# Shaping a minibinder for the helical face of a GatB/YqeY domain

The site on this GatB/YqeY domain-containing protein from Pseudomonadota posed a problem of mixed chemistry. Its helices placed nonpolar and aromatic side chains among charges of both signs, so a binder had to cover greasy surface without stranding charged groups.

Target sequence: MIRDEIKAGLITAMKARDSEKTAALRLIQAAVRYRDIEERTESDATDDDKLVTEVLLKMAKQRRESIDMYEKGGRPELAAKEQSELDVISSFLPKQMSEEEAKTAIAGLIKESGASSIKEMGKVMGLIKERYATQMDMSKAGPMVKALLAQG

Starting minibinder, 80 residues: SDDELFDEYLRLAGRLLRDPKARAKLESAIAASERATGIPITLRELESILASFFKEEGINISDDDIPAFAYILKEELERQ

Folding the sequences together gives this model.
Amino acid sequence: MIRDEIKAGLITAMKARDSEKTAALRLIQAAVRYRDIEERTESDATDDDKLVTEVLLKMAKQRRESIDMYEKGGRPELAAKEQSELDVISSFLPKQMSEEEAKTAIAGLIKESGASSIKEMGKVMGLIKERYATQMDMSKAGPMVKALLAQG
Amino acid sequence: SDDELFDEYLRLAGRLLRDPKARAKLESAIAASERATGIPITLRELESILASFFKEEGINISDDDIPAFAYILKEELERQ
Repeated sequence: MIRDEIKAGLITAMKARDSEKTAALRLIQAAVRYRDIEERTESDATDDDKLVTEVLLKMAKQRRESIDMYEKGGRPELAAKEQSELDVISSFLPKQMSEEEAKTAIAGLIKESGASSIKEMGKVMGLIKERYATQMDMSKAGPMVKALLAQG
Repeated sequence: SDDELFDEYLRLAGRLLRDPKARAKLESAIAASERATGIPITLRELESILASFFKEEGINISDDDIPAFAYILKEELERQ
């Protein structure tokens, strides 16, 4: 389970006296714990990794946005610090689909489901969440689904 | 334990946001930071604000725990 890997990583970082990694891992644990309280979780191990992956993807997105803002604002030293945290977060993520792999998978789900209009976007998004939640950022998937369903 | 510490920080965040004076101080510091940097507050900048705030208010929290608390506080602010 990813949650257990995060805990083991924290123990290892503390024993190694790696304060930056320790701080990053405590932040990740807080984010996971906050999500547990915000939304009730079922005791299924597959559901648990899905929940933790969603937390990690949200955190990664926030770090990428901060990096972009710091670089555009002429603060590359702060962008580098954000990148270091992003690297720790990313080390616990399952392998992510490329943009092209995601487009192909979404096109396949649209074909399989028979969805033909934007009104059916929720149906397609539900299938993506069920089958690809640990492999695809749902915030990036939405625009792809919308674009693929748009037929003019 | 880590569970007890998280619960303590969640309760503290709630207390600070329900205290009009504490909340106004935090929001003023956030607004000042955003004016100075020209970008929306980041978690890292909120950590710096909280370090100063806790020292001024006499709240004892480990420097290693400030990032986790900053996350909780930012999430609680965004919920409102």

The structures and effects on binding described here are a prediction model's informed guesses; none was measured. Each variant was built on and compared with the template, the best design up to that point. Mutations always refer to the binder.

## Helix 4 and the target's Y34

The first variant, E75V+E76F, replaced two helix 4 glutamates that lay against the target's Y34. E75 also formed a salt bridge with target K58, and E76 hydrogen-bonded to Y34. Predicted binding suffered badly. The model found no reliable docking, perhaps because nonpolar side chains could supply neither polar interaction.

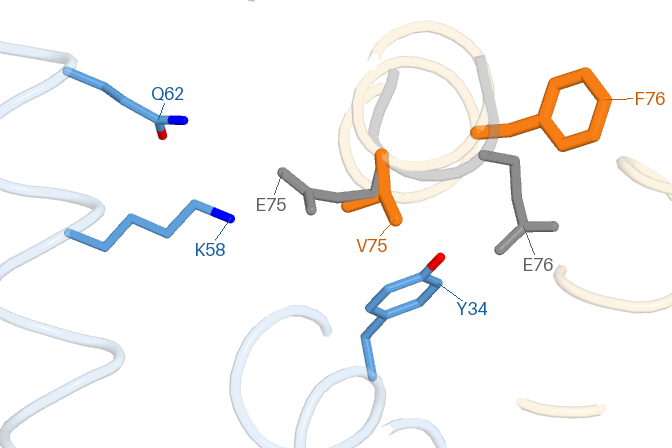
E75V+E76F laid onto the earlier design's pose near target Y34 and K58, with old side chains gray, new ones orange and target residues blue. Only one of the repeated predictions is pictured each time, with dashes for its possible hydrogen bonds; some don't hold up in repeat predictions, and the text doesn't count them.

E75N+E76D exchanged the same Y34 neighbours for shorter polar residues. Relative to the template, computed binding deteriorated. The pose was again uncertain, but the result suggested that reach mattered as well as polarity.

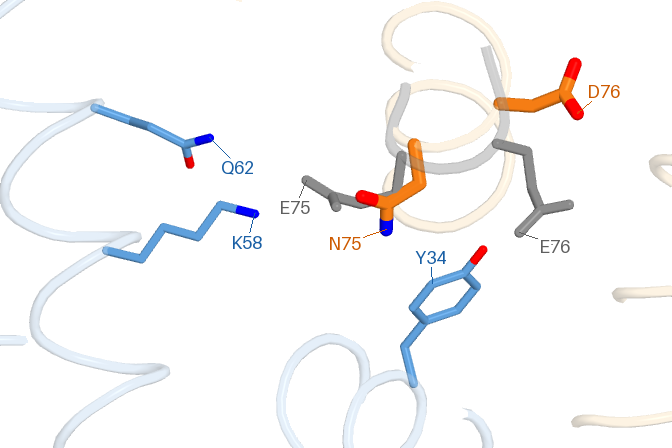
E75N+E76D near target Y34, K58 and Q62.

Y71W+E76V altered the tyrosine resting on target L27 and A31, along with the glutamate bonded to Y34. This variant was expected to lose affinity. With no dependable pose, neither the larger ring nor the missing carboxylate could be singled out.

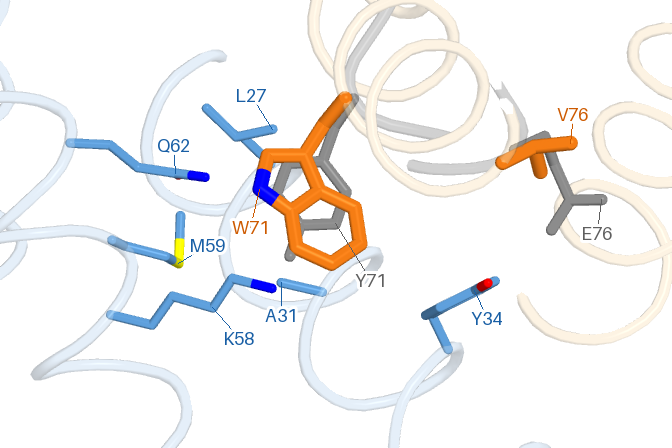
Y71W+E76V near target L27, A31 and Y34.

## Helices 3 and 4 across the site

P40Y+R44L changed a loop proline that grazed target M69 and an arginine in helix 3. That arginine had lain against target K81, hydrogen-bonded to its backbone, and formed salt bridges with E82 and E85. Predicted affinity went up sharply, and this variant became the template.

Y40 made no lasting contact, while L44 nestled against target L78, K81 and E82. Elsewhere, binder D7 paired with target R33, P67 met L27, and A68 met R26. Leucine plausibly suited the patch formed by L78 and the carbon stems of its charged neighbours, although losing the proline may also have helped.

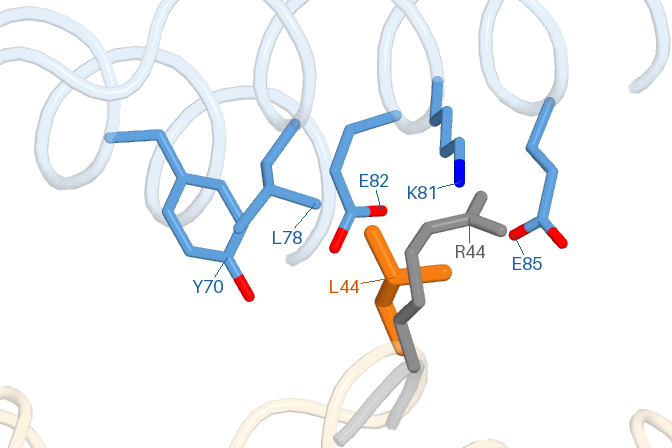
R44L among target L78, K81, E82 and E85.

T37I+Y71W replaced a helix 2 threonine that skimmed target R75 and the tyrosine now covering target L27, A31 and Y34. In silico, it looked like a downgrade. I37 had no steady partner, while W71 kept the tyrosine's contacts and added a hydrogen bond to target Q62. However, binder L43 left target L27 and A68 left R26, so the larger ring may have disturbed the surrounding fit.

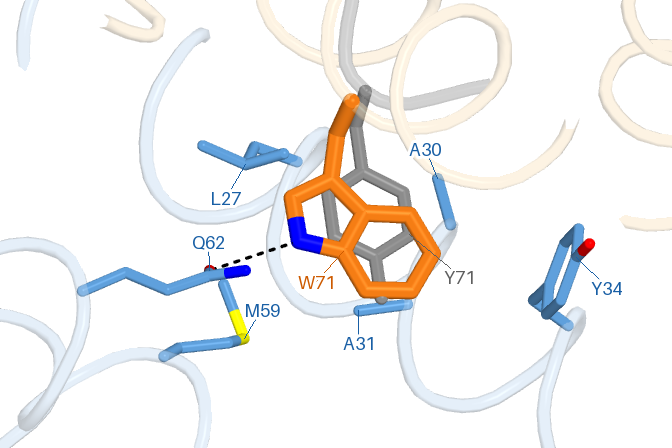
Y71W beside target L27, A31, Y34 and Q62.

E45S+A68P changed a glutamate hydrogen-bonded to target Y70 and the alanine against target R26. The modelled grip was worse. S45 kept the hydrogen bond, but P68 only brushed target R26, L27 and A30. Contacts shifted elsewhere, and the bridge from binder D7 to target R33 disappeared. Proline, which lacks a backbone NH, may have distorted helix 4.

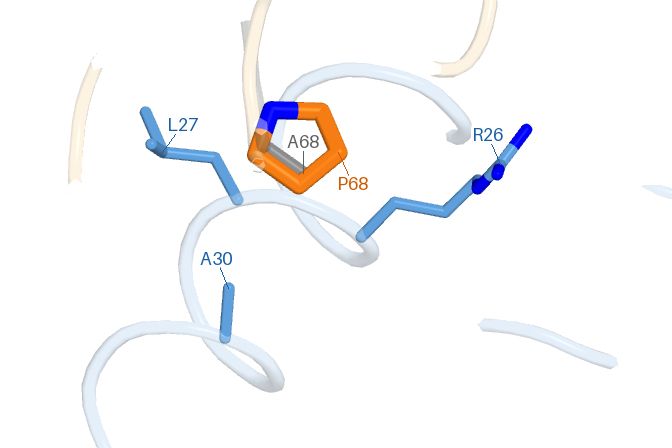
A68P near target R26, L27 and A30.

D63S+D64E altered two aspartates in helix 4. D63 had no regular partner, whereas D64 hydrogen-bonded to target S19 and touched T22. Predicted binding improved, and the template now carried P40Y+R44L+D63S+D64E.

S63 stayed out of contact. E64 kept the aspartate's interactions, packed against target S19 and added a salt bridge with R26. Its extra methylene probably supplied the reach, though removing the neighbouring charge could have contributed.

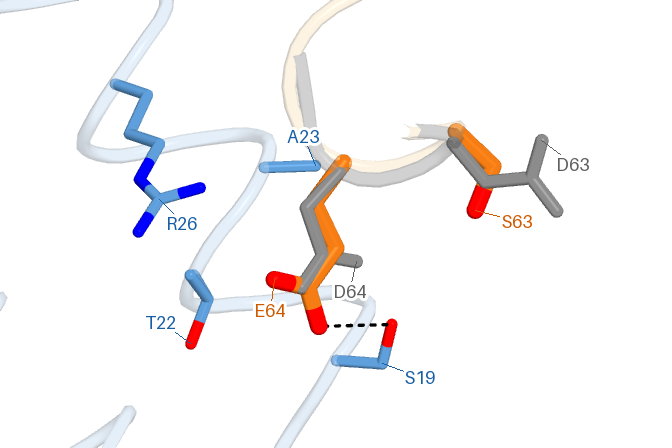
D63S+D64E near target S19, T22 and R26.

L43V+L44Y replaced the leucine on target L27 and the leucine on target L78, K81 and E82. Computed binding fell below the template's. V43 no longer reached L27, and Y44 gave up L78 while hydrogen-bonding to E85 and the K81 backbone. The new polar bonds apparently did not repay the lost nonpolar packing.

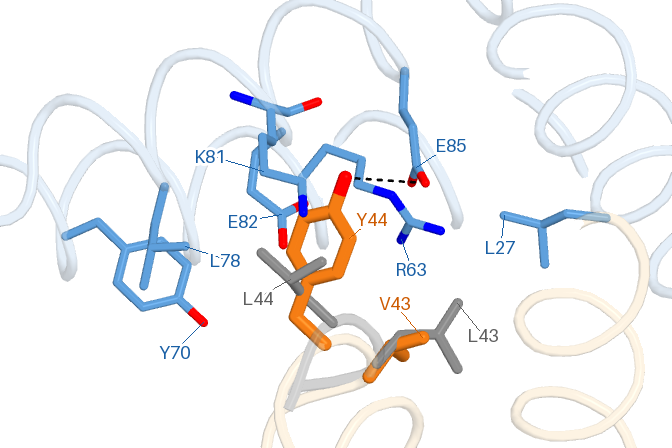
L43V+L44Y near target L27, L78, K81 and E85.

## Helix 1 and the rim of the site

F6E+E64G removed the helix 1 phenylalanine spanning target A30, R33, Y34 and I37, plus the glutamate holding target S19, T22 and R26. The variant was predicted to lose much of its affinity. E6 retained only A30 and R33, and G64 merely grazed A23 and R26. Aromatic packing and a polar anchor vanished together, so either could have driven the loss.

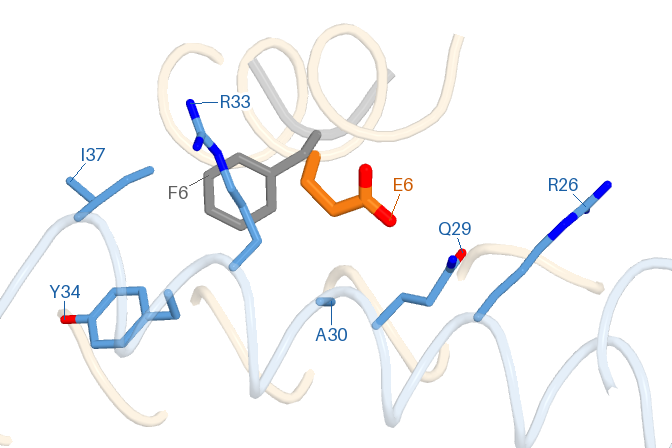
F6E facing target A30, R33, Y34 and I37.

I39N+L44V changed the loop isoleucine on target M69 and the leucine on target L78, K81 and E82. Predicted affinity stayed about the same, so the template was kept. N39 still touched M69, and V44 held K81 and E82 without L78. The L78 contact thus seemed dispensable here, possibly offset by binder T42 settling against target Y70.

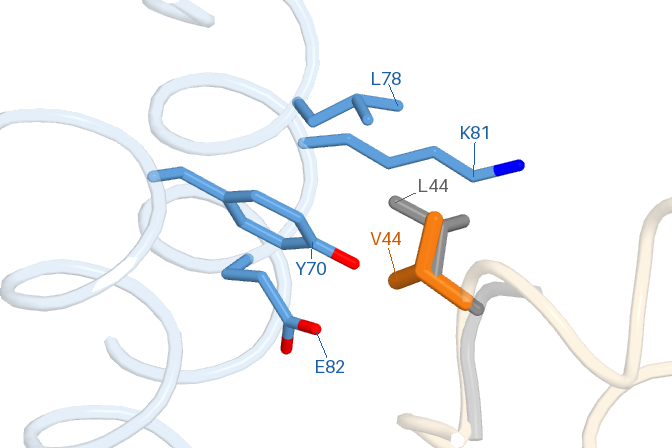
L44V near target L78, K81 and E82.

D3E+A24S lengthened an aspartate salt-bridged to target R33 and changed a helix 2 alanine with no steady contact. Checked in silico, it looked like a wash and was not adopted. E3 lay against R33 without the bridge, and S24 found no partner. Binder D7 also paired with R33, which may have made the lost bridge redundant.

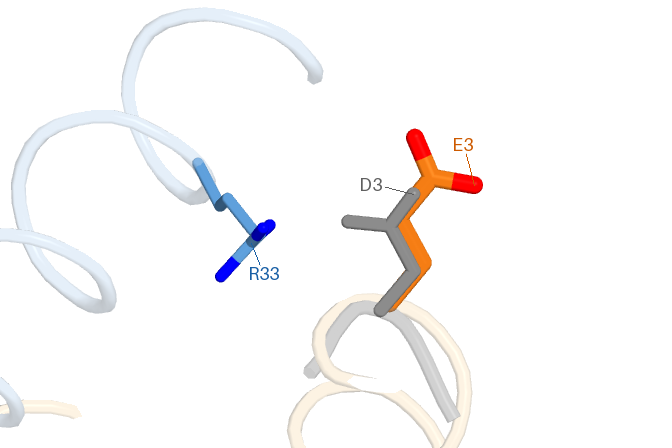
D3E beside target R33.

## Helices 3 and 4 between the target's Y70 and Y34

E45D+E75D shortened two glutamates. E45 now only skimmed target Y70, while E75 rested on target Y34 near the like charge of E38. The modelled grip was much worse. D75 stayed on Y34, and new salt bridges joined binder D45 to target R75 and binder R79 to target E38. Yet binder L43 and P67 left target L27, and I72 left A30. That lost packing probably outweighed the added charge pairs.

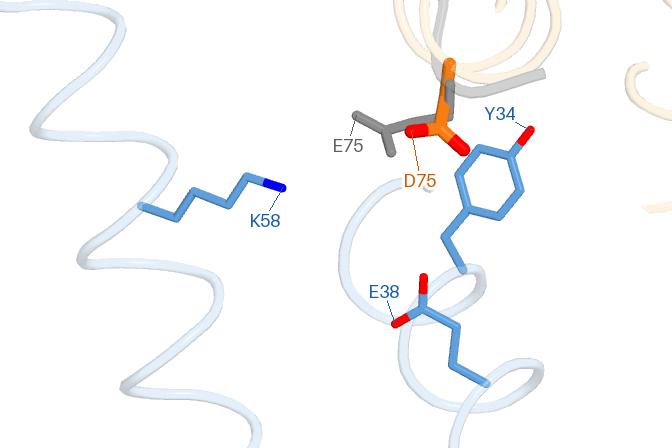
E75D near target Y34, E38 and K58.

L44R+A68L restored the original arginine in place of the leucine on target L78, K81 and E82, and enlarged the alanine on target R26. Predicted binding suffered. R44 regained its bridges to E82 and E85 but missed L78. L68 made only glancing contact with target R26 and A30, and binder E64 lost target S19. This fitted a preference for aliphatic residues at 44, though crowding at 68 could equally explain it.

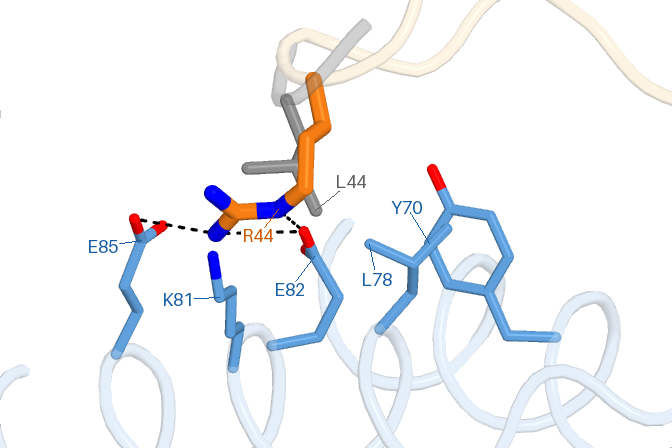
L44R near target L78, K81, E82 and E85.

I39F+E45D changed the isoleucine on target M69 and the glutamate at the edge of target Y70. Computed binding persisted roughly unchanged, as did the template. F39 kept M69, and D45 packed against and hydrogen-bonded to Y70, while binder I72 lost target A30. Since E45D was tolerated here, E75D became the likelier cause of the earlier drop.

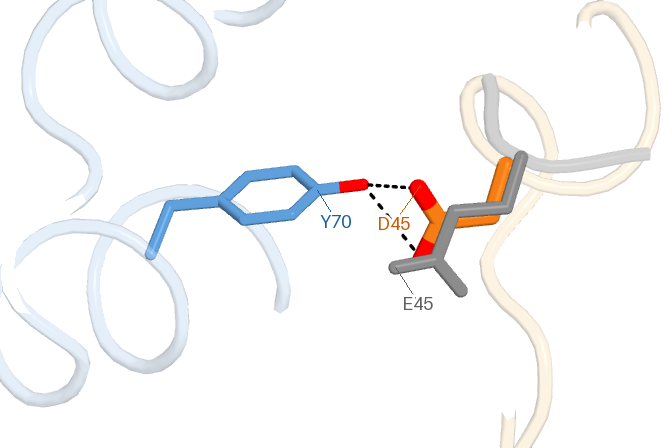
E45D beside target Y70.

L44F+Y71A put a ring in place of the leucine on target L78, K81 and E82, and removed the ring covering target L27, A31 and Y34. A large loss of affinity was predicted, and no trustworthy pose emerged. Stripping the central tyrosine seemed a likely cause, although phenylalanine may also have fitted poorly.

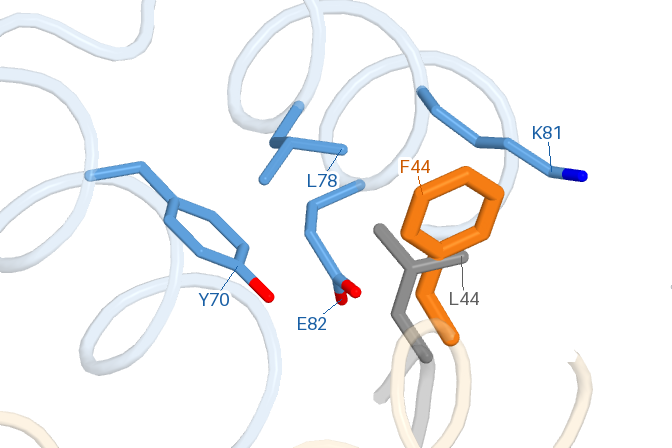
L44F near target Y70, L78, K81 and E82.

L44M+E75A replaced that same leucine and the glutamate lying on target Y34 near E38. Predicted affinity held about level, and the template stood. M44 kept the leucine's partners and reached target Y70, while A75 still touched Y34. Flexible methionine appeared to be a fair substitute, and position 75 seemed not to need a charge in this template.

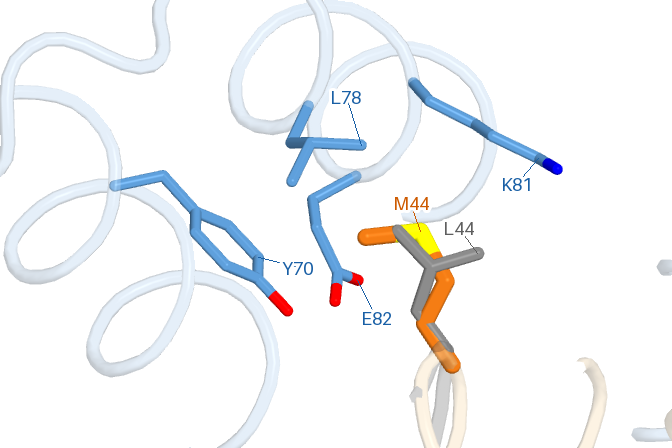
L44M among target Y70, L78, K81 and E82.

## The two ends of helix 4

E76F+R79T changed the glutamate hydrogen-bonded to target Y34 and an arginine that grazed the same ring. The calculation marked it as a downgrade. F76 packed on Y34 without the bond, T79 had no stable contact, and binder I72 lost target A30. Ring packing apparently could not replace the hydrogen bond.

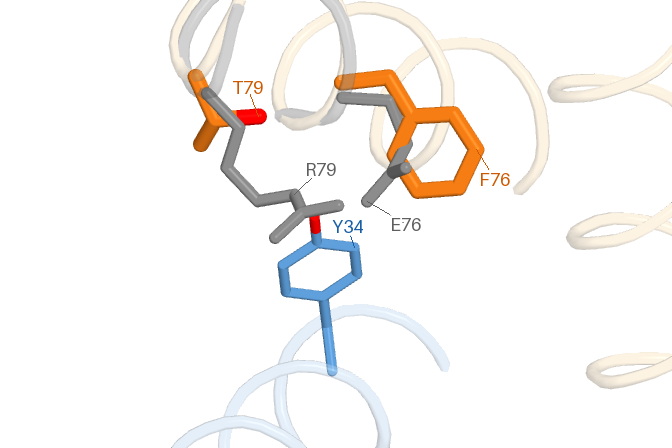
E76F+R79T beside target Y34.

E64N+E76R replaced the glutamate holding target S19, T22 and R26 and the one bonded to target Y34. The modelled grip was far worse. N64 kept only packing against S19, and R76 scarcely reached Y34. New bridges from binder D2 to target R26 and binder E75 to target K58 evidently could not make up for both carboxylates.

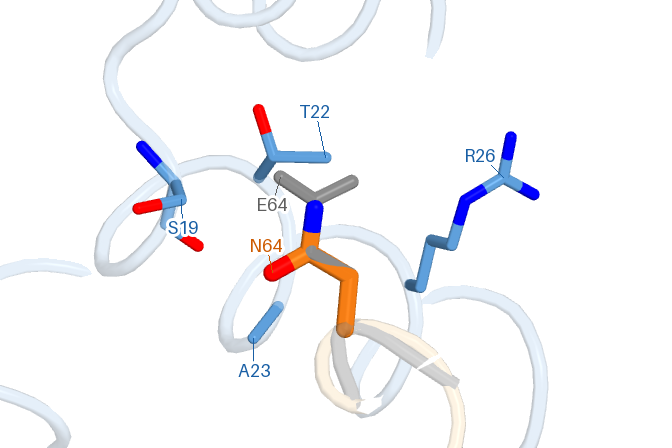
E64N near target S19, T22 and R26.

A68V+E75W enlarged the alanine on target R26 and the glutamate on target Y34. Predicted binding suffered heavily. V68 stayed on R26 and W75 covered Y34 and K58, but binder L43 lost target L27 and E64 lost its hydrogen bond to target S19. The added bulk may have levered the binder out of position.

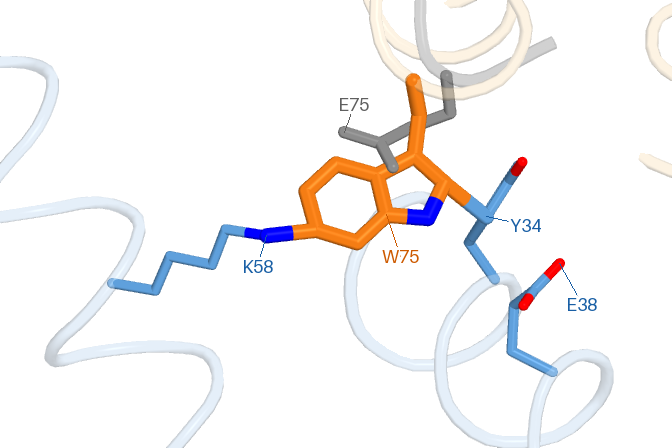
E75W near target Y34, E38 and K58.

## The interface as a whole

The best design was P40Y+R44L+D63S+D64E, predicted to bind far better than the start and with a confidently modelled interface.

Final sequence: SDDELFDEYLRLAGRLLRDPKARAKLESAIAASERATGIYITLLELESILASFFKEEGINISSEDIPAFAYILKEELERQ

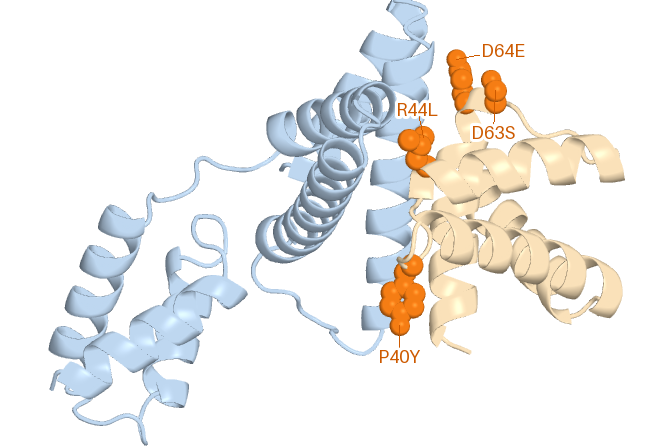
The final complex, with the target pale blue, the binder pale orange and side chains that differ from the start as orange spheres.

Because mutations came in pairs, preferences at single positions remained inferences. The predictions favored a nonpolar and aromatic core: binder F6 across target A30, R33, Y34 and I37, Y71 on target L27, A31 and Y34, and L43 and P67 on target L27. At binder position 44, facing target L78, K81 and E82, they favored an aliphatic side chain, with valine and methionine passing in place of leucine.

Around that core, they favored acids of the right reach: binder E64 for target S19 and R26, E76 for target Y34, and aspartates near target R33. Binder position 68 did best as alanine, and position 75 as glutamate or alanine, while 3 and 39 were forgiving.

The predictions argued against replacing Y71 or E76, placing arginine or a ring at 44, and putting proline at 68 or bulk at 68 or 75. Above all, they disfavored gaining salt bridges or hydrogen bonds at the expense of close packing around the target's L27.